The binder covers a surface of the DinB family protein from Coxiella burnetii that is part helix and part loop. Aromatic and aliphatic side chains line its middle, with a cluster of lysines at one end and a largely hydrophobic loop at the other.

Target sequence: MKMNVIKMANNYFEYNRWANRQLLTDLKTAGAVYDKALPISFGSFHQLLMHIYYYDVKVYKKIVKKKLNPEINKNIDRDSLFELIDQYSTKWLDWARGLYNNHSNLDSNVILELSDLYNHNIYHRGQISAALAMLDYPSTSLDIYVYREQMRANAVDA

The binder is a 63-residue miniprotein that lays two helices over this surface.

Starting sequence: SDDEEKDRKFIAIFDYFSAEFEALNREYQEIAASGNNTEEDTQEYLRKRQELWDQQYAALEGI

The two are predicted to dock like this:
């Protein structure tokens, strides 16, 4: 039971980093639309990504009791923000791998916070993915099934 | 410790503004549900949303 939960947290954060990387790659093609006021949560792709970043930081501060100096910059450029999001995807994955290696336990409140975080990121990535598609930009599927098929295909071709 | 206090401030500020964004969204949804929603209402909602973003940034920068 405890190992199953930690294995699930690892799977979460591997997928989360993959999904972020696909989405951020697609957003590099958005050009001027990236900063456009859109009818999505928080106003634009840039602002919604800022919300995702701050949410990751908040939950990380609540659960992972390590020193953290998040960058707070109103004028952060796109590529710098993309790097911060990737850094936090990696921090989360490193934390989850540490739990597995240390045979750590998670209490139920932490499990609920992780579930909320995972669902929060899927929800907002879905908003961005849909908006890109509606604007006729590349919008790679972020379905976890697609991720698993890519992982299988890569292992076969190697 | 100083780091723990900064973390508590970050969480409190983020949670405060999350509630403010939700309230703003509910206000706009009520206007839309009334059938009286105009382009001006949409632009005012977007302006207020940007104003909340600016306020959140200023509060977080002050930590």
């Amino acid at each position: 039971m405890k190992m199953n939960v930690i294995k699930m947290a690892n799977n979460y954060f591997e997928y989360n980093r993959w999904a972020n990387r696909q989405l951020l790659t697609d957003l590099k093609t958005a050009g001027a639309v990236y900063d456009k006021a859109l009818p999505i949560s928080f106003g634009s792709f840039h602002q919604l990504l800022m919300h995702i970043y701050y949410y990751d930081v908040k939950v990380y501060k609540k659960i992972v009791k390590k020193k953290l100096n998040p960058e707070i910059n109103k004028n952060i450029d796109r590529d710098s923000l993309f790097e911060l999001i990737d850094q936090y995807s990696t921090k989360w994955l490193d934390w989850a791998r540490g739990l597995y290696n240390n045979h750590s336990n998670l209490d139920s409140n932490v499990i609920l916070e992780l579930s909320d975080l995972y669902n929060h990121n899927i929800y907002h990535r879905g908003q961005i993915s849909a908006a890109l598609a509606m604007l006729d930009y590349p919008s790679t599927s972020l379905d976890i099934y697609v991720y698993r098929e890519q992982m299988r295909a890569n292992a076969v071709d190697a | 410790s100083d780091d723990e206090e900064k973390d508590r401030k970050f969480i409190a500020i983020f949670d405060y503004f999350s509630a403010e964004f939700e309230a703003l969204n509910r206000e706009y949804q009520e206007i839309a549900a009334s059938g009286n929603n105009t382009e001006e209402d949409t632009q005012e909602y977007l302006r207020k949303r940007q104003e909340l973003w600016d306020q959140q940034y200023a509060a977080l920068e002050g930590i």

Binder helix 1 runs past the target's Lys61, Lys58 and Tyr54 toward Phe42 in the loop. Helix 2 returns alongside, setting its Trp53 against the middle of the site. All structures and binding changes described here are computed predictions, not experimental observations.

## Variant 1: positions 10 and 15

The likely effect of p.Phe10Tyr/p.Asp15Gln is weaker predicted binding than the start. On helix 1, Phe10 lies against the target's Tyr54, Val57, Lys58 and Lys61, while Asp15 forms a salt bridge with that same Lys58. The variant cannot be placed reliably, but losing the charge pair is a plausible cost.

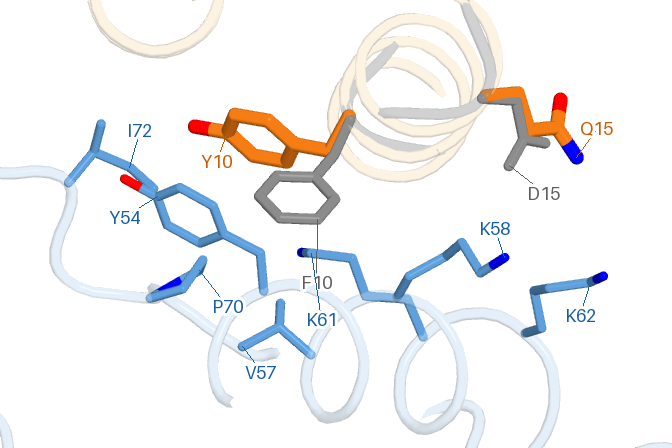
Changes p.Phe10Tyr/p.Asp15Gln on the earlier pose near target Tyr54 and Lys58, with old side chains gray, new ones orange and target residues blue. Only one of the repeated predictions is pictured each time, with dashes for its possible hydrogen bonds; a bond that most other predictions lack is treated as absent in the text.

## Variant 2: positions 11 and 60

Introducing p.Ile11Trp/p.Leu60Met is predicted to lower binding. In the start, Ile11 rests among target Lys58, Lys61 and Lys62, and Leu60, on helix 2, meets target Tyr54 and Ile72. Both replacements are hydrophobic, so shape may be the problem, though there is no dependable pose to check.

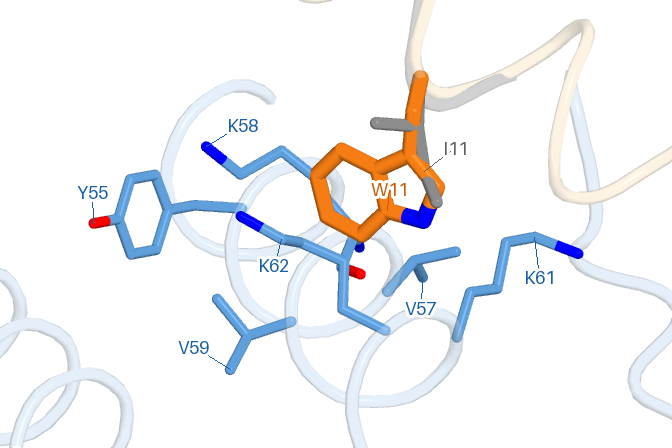
Change p.Ile11Trp on the earlier pose, beside target Lys58, Lys61 and Lys62.

## Variant 3: positions 10 and 60

If p.Phe10Gln/p.Leu60Val is introduced, the computed verdict is impaired binding. Both original side chains touch target Tyr54. A polar amide and a shorter valine would probably bury less of that ring, although the new arrangement is uncertain.

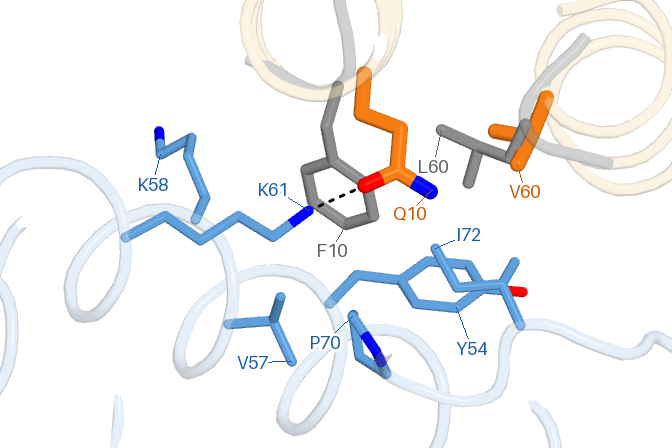
Changes p.Phe10Gln/p.Leu60Val with target Tyr54, Val57 and Ile72.

## Variant 4: positions 3, 10 and 11

As far as predicted binding goes, p.Asp3Trp/p.Phe10Glu/p.Ile11Glu is detrimental. Asp3 originally touches target Lys67, while the binder's Phe10 and Ile11 lie along the lysine cluster. No trustworthy pose emerges, but lysine has a long hydrocarbon stem, and covering it may matter more here than adding opposite charges.

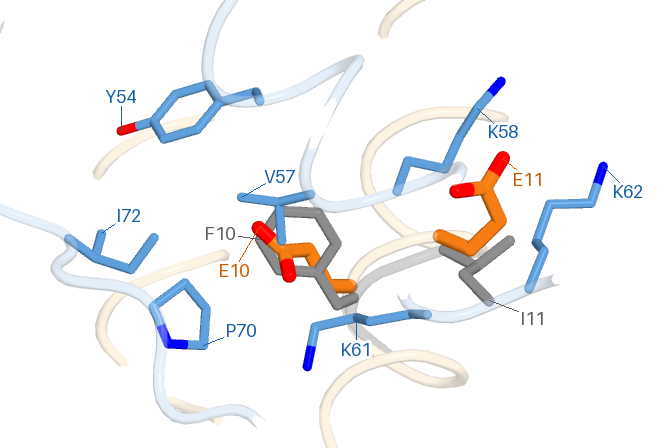
Changes p.Phe10Glu/p.Ile11Glu on the earlier pose, facing target Lys58, Lys61 and Lys62.

## Variant 5: positions 3, 14 and 25

The expected effect of p.Asp3Glu/p.Phe14Val/p.Asn25Phe is much stronger binding. Glu3 keeps the contact with target Lys67. Val14 still meets target Tyr54 and Lys58 but gives up His51 and Tyr55, which the phenylalanine reached. Asn25 had no stable partner, whereas Phe25 lies on target Ile40 and Ser41.

On helix 2, Tyr45 and Arg49 gain hydrogen bonds to the backbone of target Ile40 and Leu38, respectively, and Gln56 reaches target Tyr54. Less bulk at 14 and a ring against the loop may seat the binder better, though their contributions cannot be separated. This becomes the current lead.

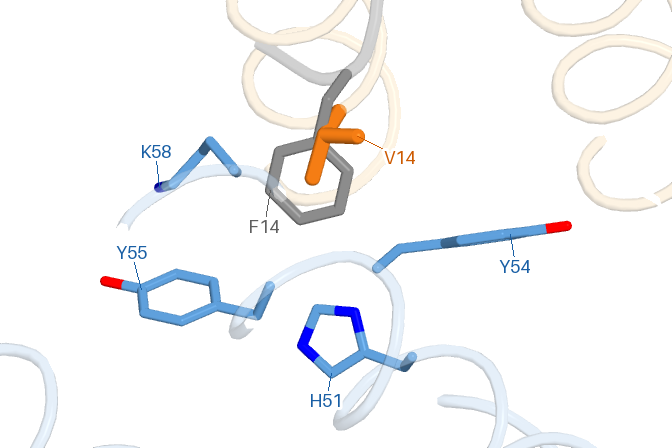
Change p.Phe14Val with target His51, Tyr54, Tyr55 and Lys58.

## Variant 6: positions 7, 57 and 61

Introducing p.Asp7Asn/p.Tyr57Arg/p.Glu61Arg is predicted to lower binding sharply. In the current lead, Asp7 forms a salt bridge with target Lys61, Tyr57 leans on target Lys74, and Glu61 grazes target Ile72. The variant's placement is unresolved, but removing acids and adding arginines plausibly creates repulsion from this lysine-rich surface.

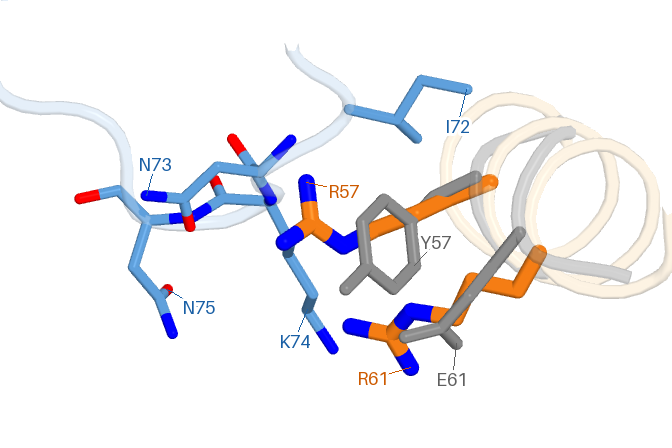
Changes p.Tyr57Arg/p.Glu61Arg on the earlier pose, near target Ile72 and Lys74.

## Variant 7: positions 21 and 49

With p.Phe21Ile/p.Arg49Trp, the modelled verdict is impaired binding. Ile21 still touches target Phe42. Trp49 trades the arginine's hydrogen bonds to the backbone of target Leu38 and Ile40 for one to that of Phe42, and presses on target Gln47, which loses its hydrogen bond to binder Gln50. The bulky indole may be crowding this polar contact.

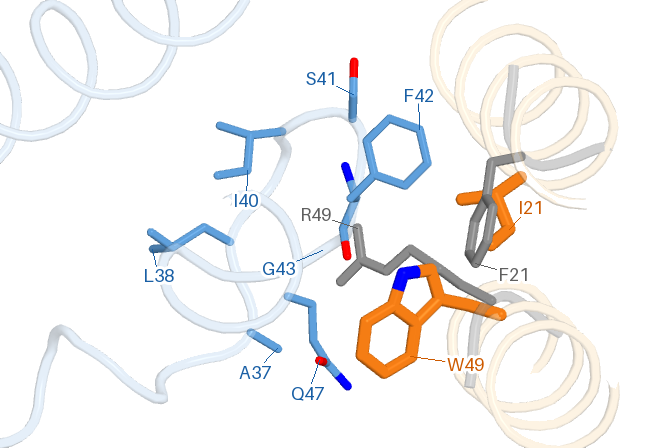
Changes p.Phe21Ile/p.Arg49Trp with target Leu38, Ile40, Phe42 and Gln47.

## Variant 8: positions 11 and 53

For predicted binding, p.Ile11Trp/p.Trp53Tyr is severely detrimental. Ile11 sits against target Lys58 and Lys62. Trp53 spans target Phe42, Gln47, Met50, His51 and Tyr54 and hydrogen-bonds to the Phe42 backbone. Tyrosine probably cannot match both that breadth and that geometry, but the pose is unreliable and Trp11 may share the blame.

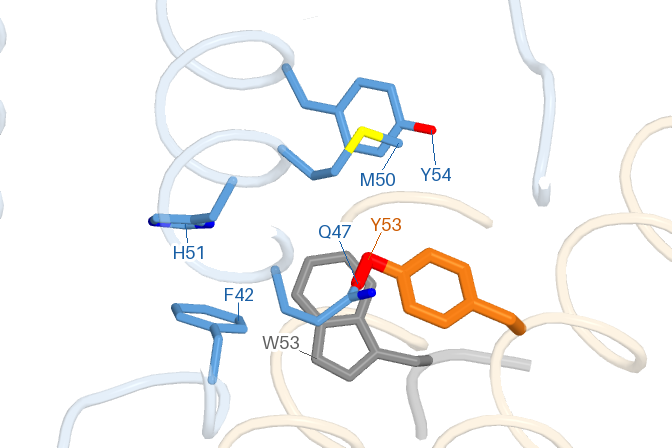
Change p.Trp53Tyr among target Phe42, Gln47, Met50, His51 and Tyr54.

## Variant 9: positions 14 and 22

The expected effect of p.Val14Ile/p.Glu22Met is neither stronger nor weaker binding. Ile14 meets target Tyr54 and Lys58 as valine does, and Met22 settles on target Phe42, which the glutamate only brushed. Binder Tyr45 gains a hydrogen bond to the backbone of target Ser41, while Gln56 leaves target Tyr54. These shifts may cancel, and neither change is kept.

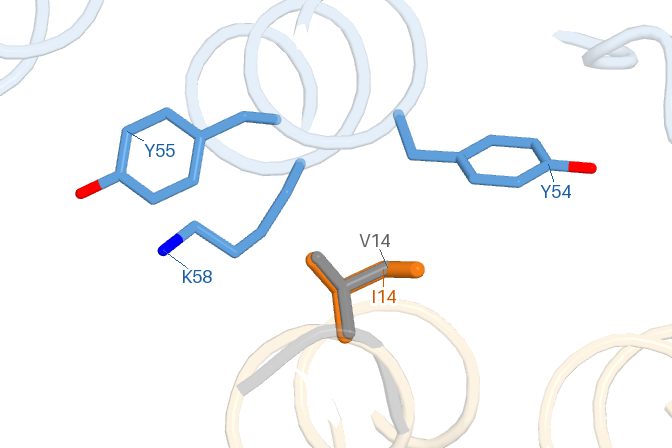
Change p.Val14Ile beside target Tyr54, Tyr55 and Lys58.

## Variant 10: positions 3, 28 and 45

Introducing p.Glu3Asp/p.Tyr28Phe/p.Tyr45Phe is predicted to leave binding about the same. Asp3 adds a salt bridge to its contact with target Lys67, Phe28 loses a glancing contact with target Pro39, and Phe45 lacks the hydroxyl that bonded to the backbone of target Ile40. Either these peripheral interactions matter little or they offset one another. The current lead stays.

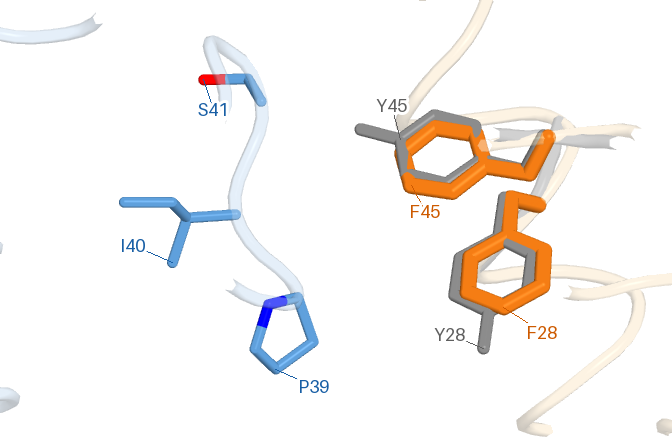
Changes p.Tyr28Phe/p.Tyr45Phe near target Pro39, Ile40 and Ser41.

## Variant 11: positions 14 and 18

If p.Val14Tyr/p.Ser18Ile is introduced, the computed verdict is greatly impaired binding. Tyr14 extends beyond valine's reach to target His51 and Tyr55, hydrogen-bonding to the histidine. Ile18 contacts the same pair, where serine made little contact. However, binder Trp53 loses its hold on target Phe42, and binder Gln50 its bond to target Gln47. Extra bulk on helix 1 seems to lever helix 2 out of position.

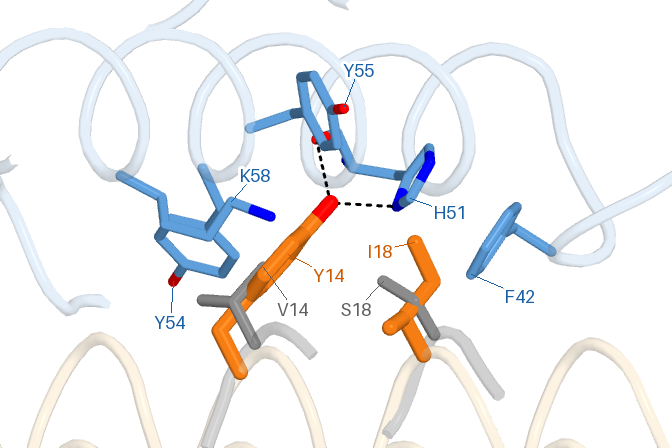
Changes p.Val14Tyr/p.Ser18Ile with target Phe42, His51 and Tyr55.

## Variant 12: positions 21 and 29

As far as modelled binding goes, p.Phe21Leu/p.Gln29Asp is beneficial. Leu21 keeps the contact with target Phe42, and Asp29 just reaches target Pro39, where glutamine had no steady partner. Binder Glu22 and Phe25 close in on target Phe42, although Phe25 leaves target Ile40 and Ser41, and binder Tyr45 loses its bond to the loop. Leucine may give its neighbours room to repack. This becomes the current lead.

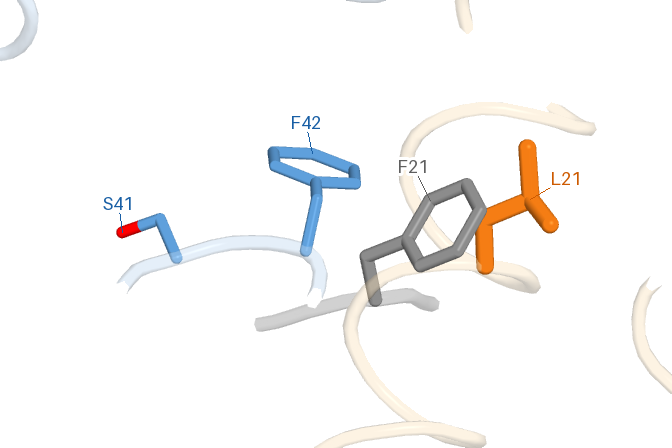
Change p.Phe21Leu beside target Ser41 and Phe42.

## Variant 13: positions 25 and 60

The likely effect of p.Phe25Thr/p.Leu60Val is far weaker predicted binding. Phe25 covers target Phe42 and Gly43, and Leu60 touches target Ile72. Short, branched replacements probably loosen both ends of the interface, and they also suit helices less well, though no reliable pose confirms this.

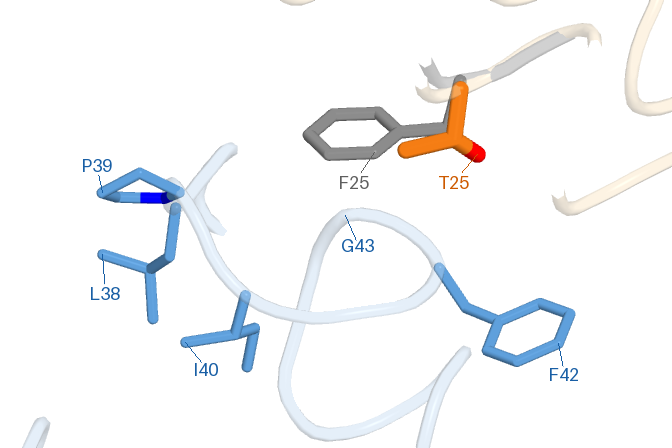
Change p.Phe25Thr on the earlier pose, near target Ile40, Phe42 and Gly43.

## Variant 14: positions 37 and 49

Introducing p.Asn37Leu/p.Arg49Asn is predicted to raise binding. Position 37, in the binder's loop, makes no lasting target contact either way. In the current lead Arg49 merely rests on target Gln47, whereas Asn49 hydrogen-bonds to the backbone of target Phe42. Binder Ser18 gains a hydrogen bond to target His51, Phe10 regains target Tyr54, and Phe25 shifts back to target Ile40. The compact amide may allow a closer fit. Both changes are carried forward.

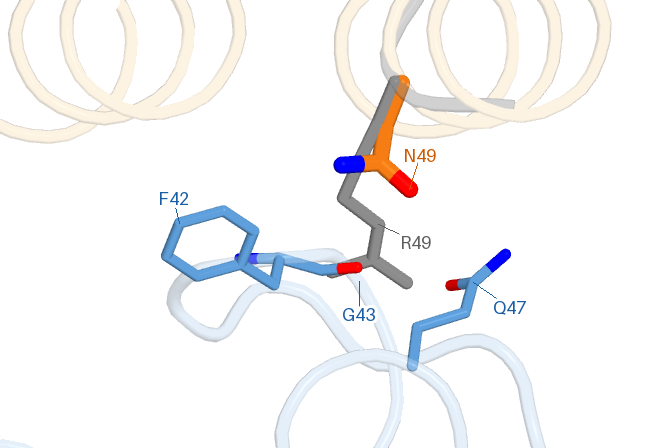
Change p.Arg49Asn near target Phe42, Gly43 and Gln47, with the old binder laid onto the new pose.

## Variant 15: positions 21 and 56

With p.Leu21Arg/p.Gln56Trp, the computed verdict is impaired binding. Trp56 touches target Tyr54, as glutamine did. Arg21 stays on target Phe42 and adds hydrogen bonds to its backbone and to target Gln47, but binder Trp53 and Gln50 lose those respective partners. The arginine appears to compete with helix 2, and new contacts elsewhere do not compensate.

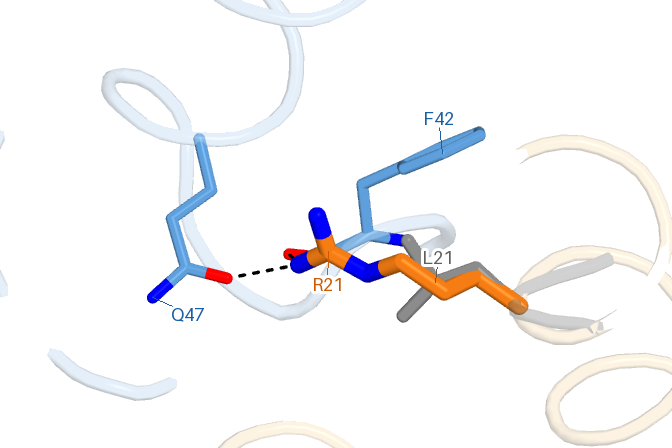
Change p.Leu21Arg with target Phe42 and Gln47.

## Variant 16: positions 10 and 22

For predicted binding, p.Phe10Tyr/p.Glu22Met is neutral. Tyr10 retains most of the ring's packing, losing target Pro70 but hydrogen-bonding to the backbone of target Tyr54. Met22 touches target Phe42 as glutamate did, and binder Tyr57 leaves target Met50. Neither change is kept. Tolerance of Tyr10 here hints that p.Asp15Gln was the costly part of variant 1.

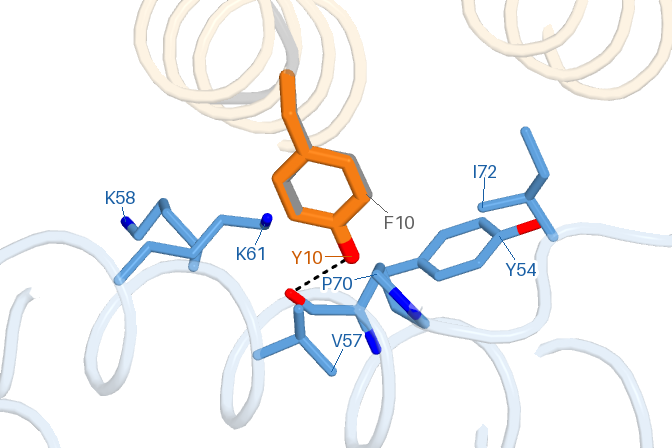
Change p.Phe10Tyr among target Tyr54, Val57, Lys58 and Lys61.

## What the predictions favor

The best design overall is variant 14, which carries p.Asp3Glu/p.Phe14Val/p.Phe21Leu/p.Asn25Phe/p.Gln29Asp/p.Asn37Leu/p.Arg49Asn. It is predicted to bind far better than the start, with a confidently modelled interface.

Final sequence: SDEEEKDRKFIAIVDYFSAELEALFREYDEIAASGNLTEEDTQEYLRKNQELWDQQYAALEGI

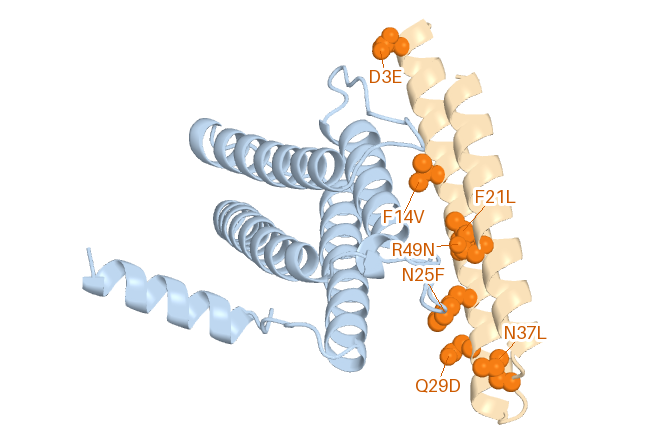
The final complex, target pale blue and binder pale orange, with side chains that differ from the start as orange spheres.

The predictions favor a hydrophobic core, with binder Trp53 between target Phe42 and Tyr54, an aromatic ring at binder position 10, isoleucine at 11 and leucine at 60. Acids at binder positions 7 and 15 pair with target Lys61 and Lys58. Against the target's loop, the preferred binder residues are Leu21, Phe25 and a compact Asn49 that bonds to backbone. Since every variant combines changes, these preferences are inferences.

The predictions also favor modest side chains facing target His51 and Tyr54: valine or isoleucine at binder position 14 and serine at 18. They disfavor tryptophan at 11 or 49, shortened side chains at 25 and 60, and added positive charge near the lysines. New contacts are a poor trade when they pull binder Trp53 from target Phe42 or binder Gln50 from target Gln47.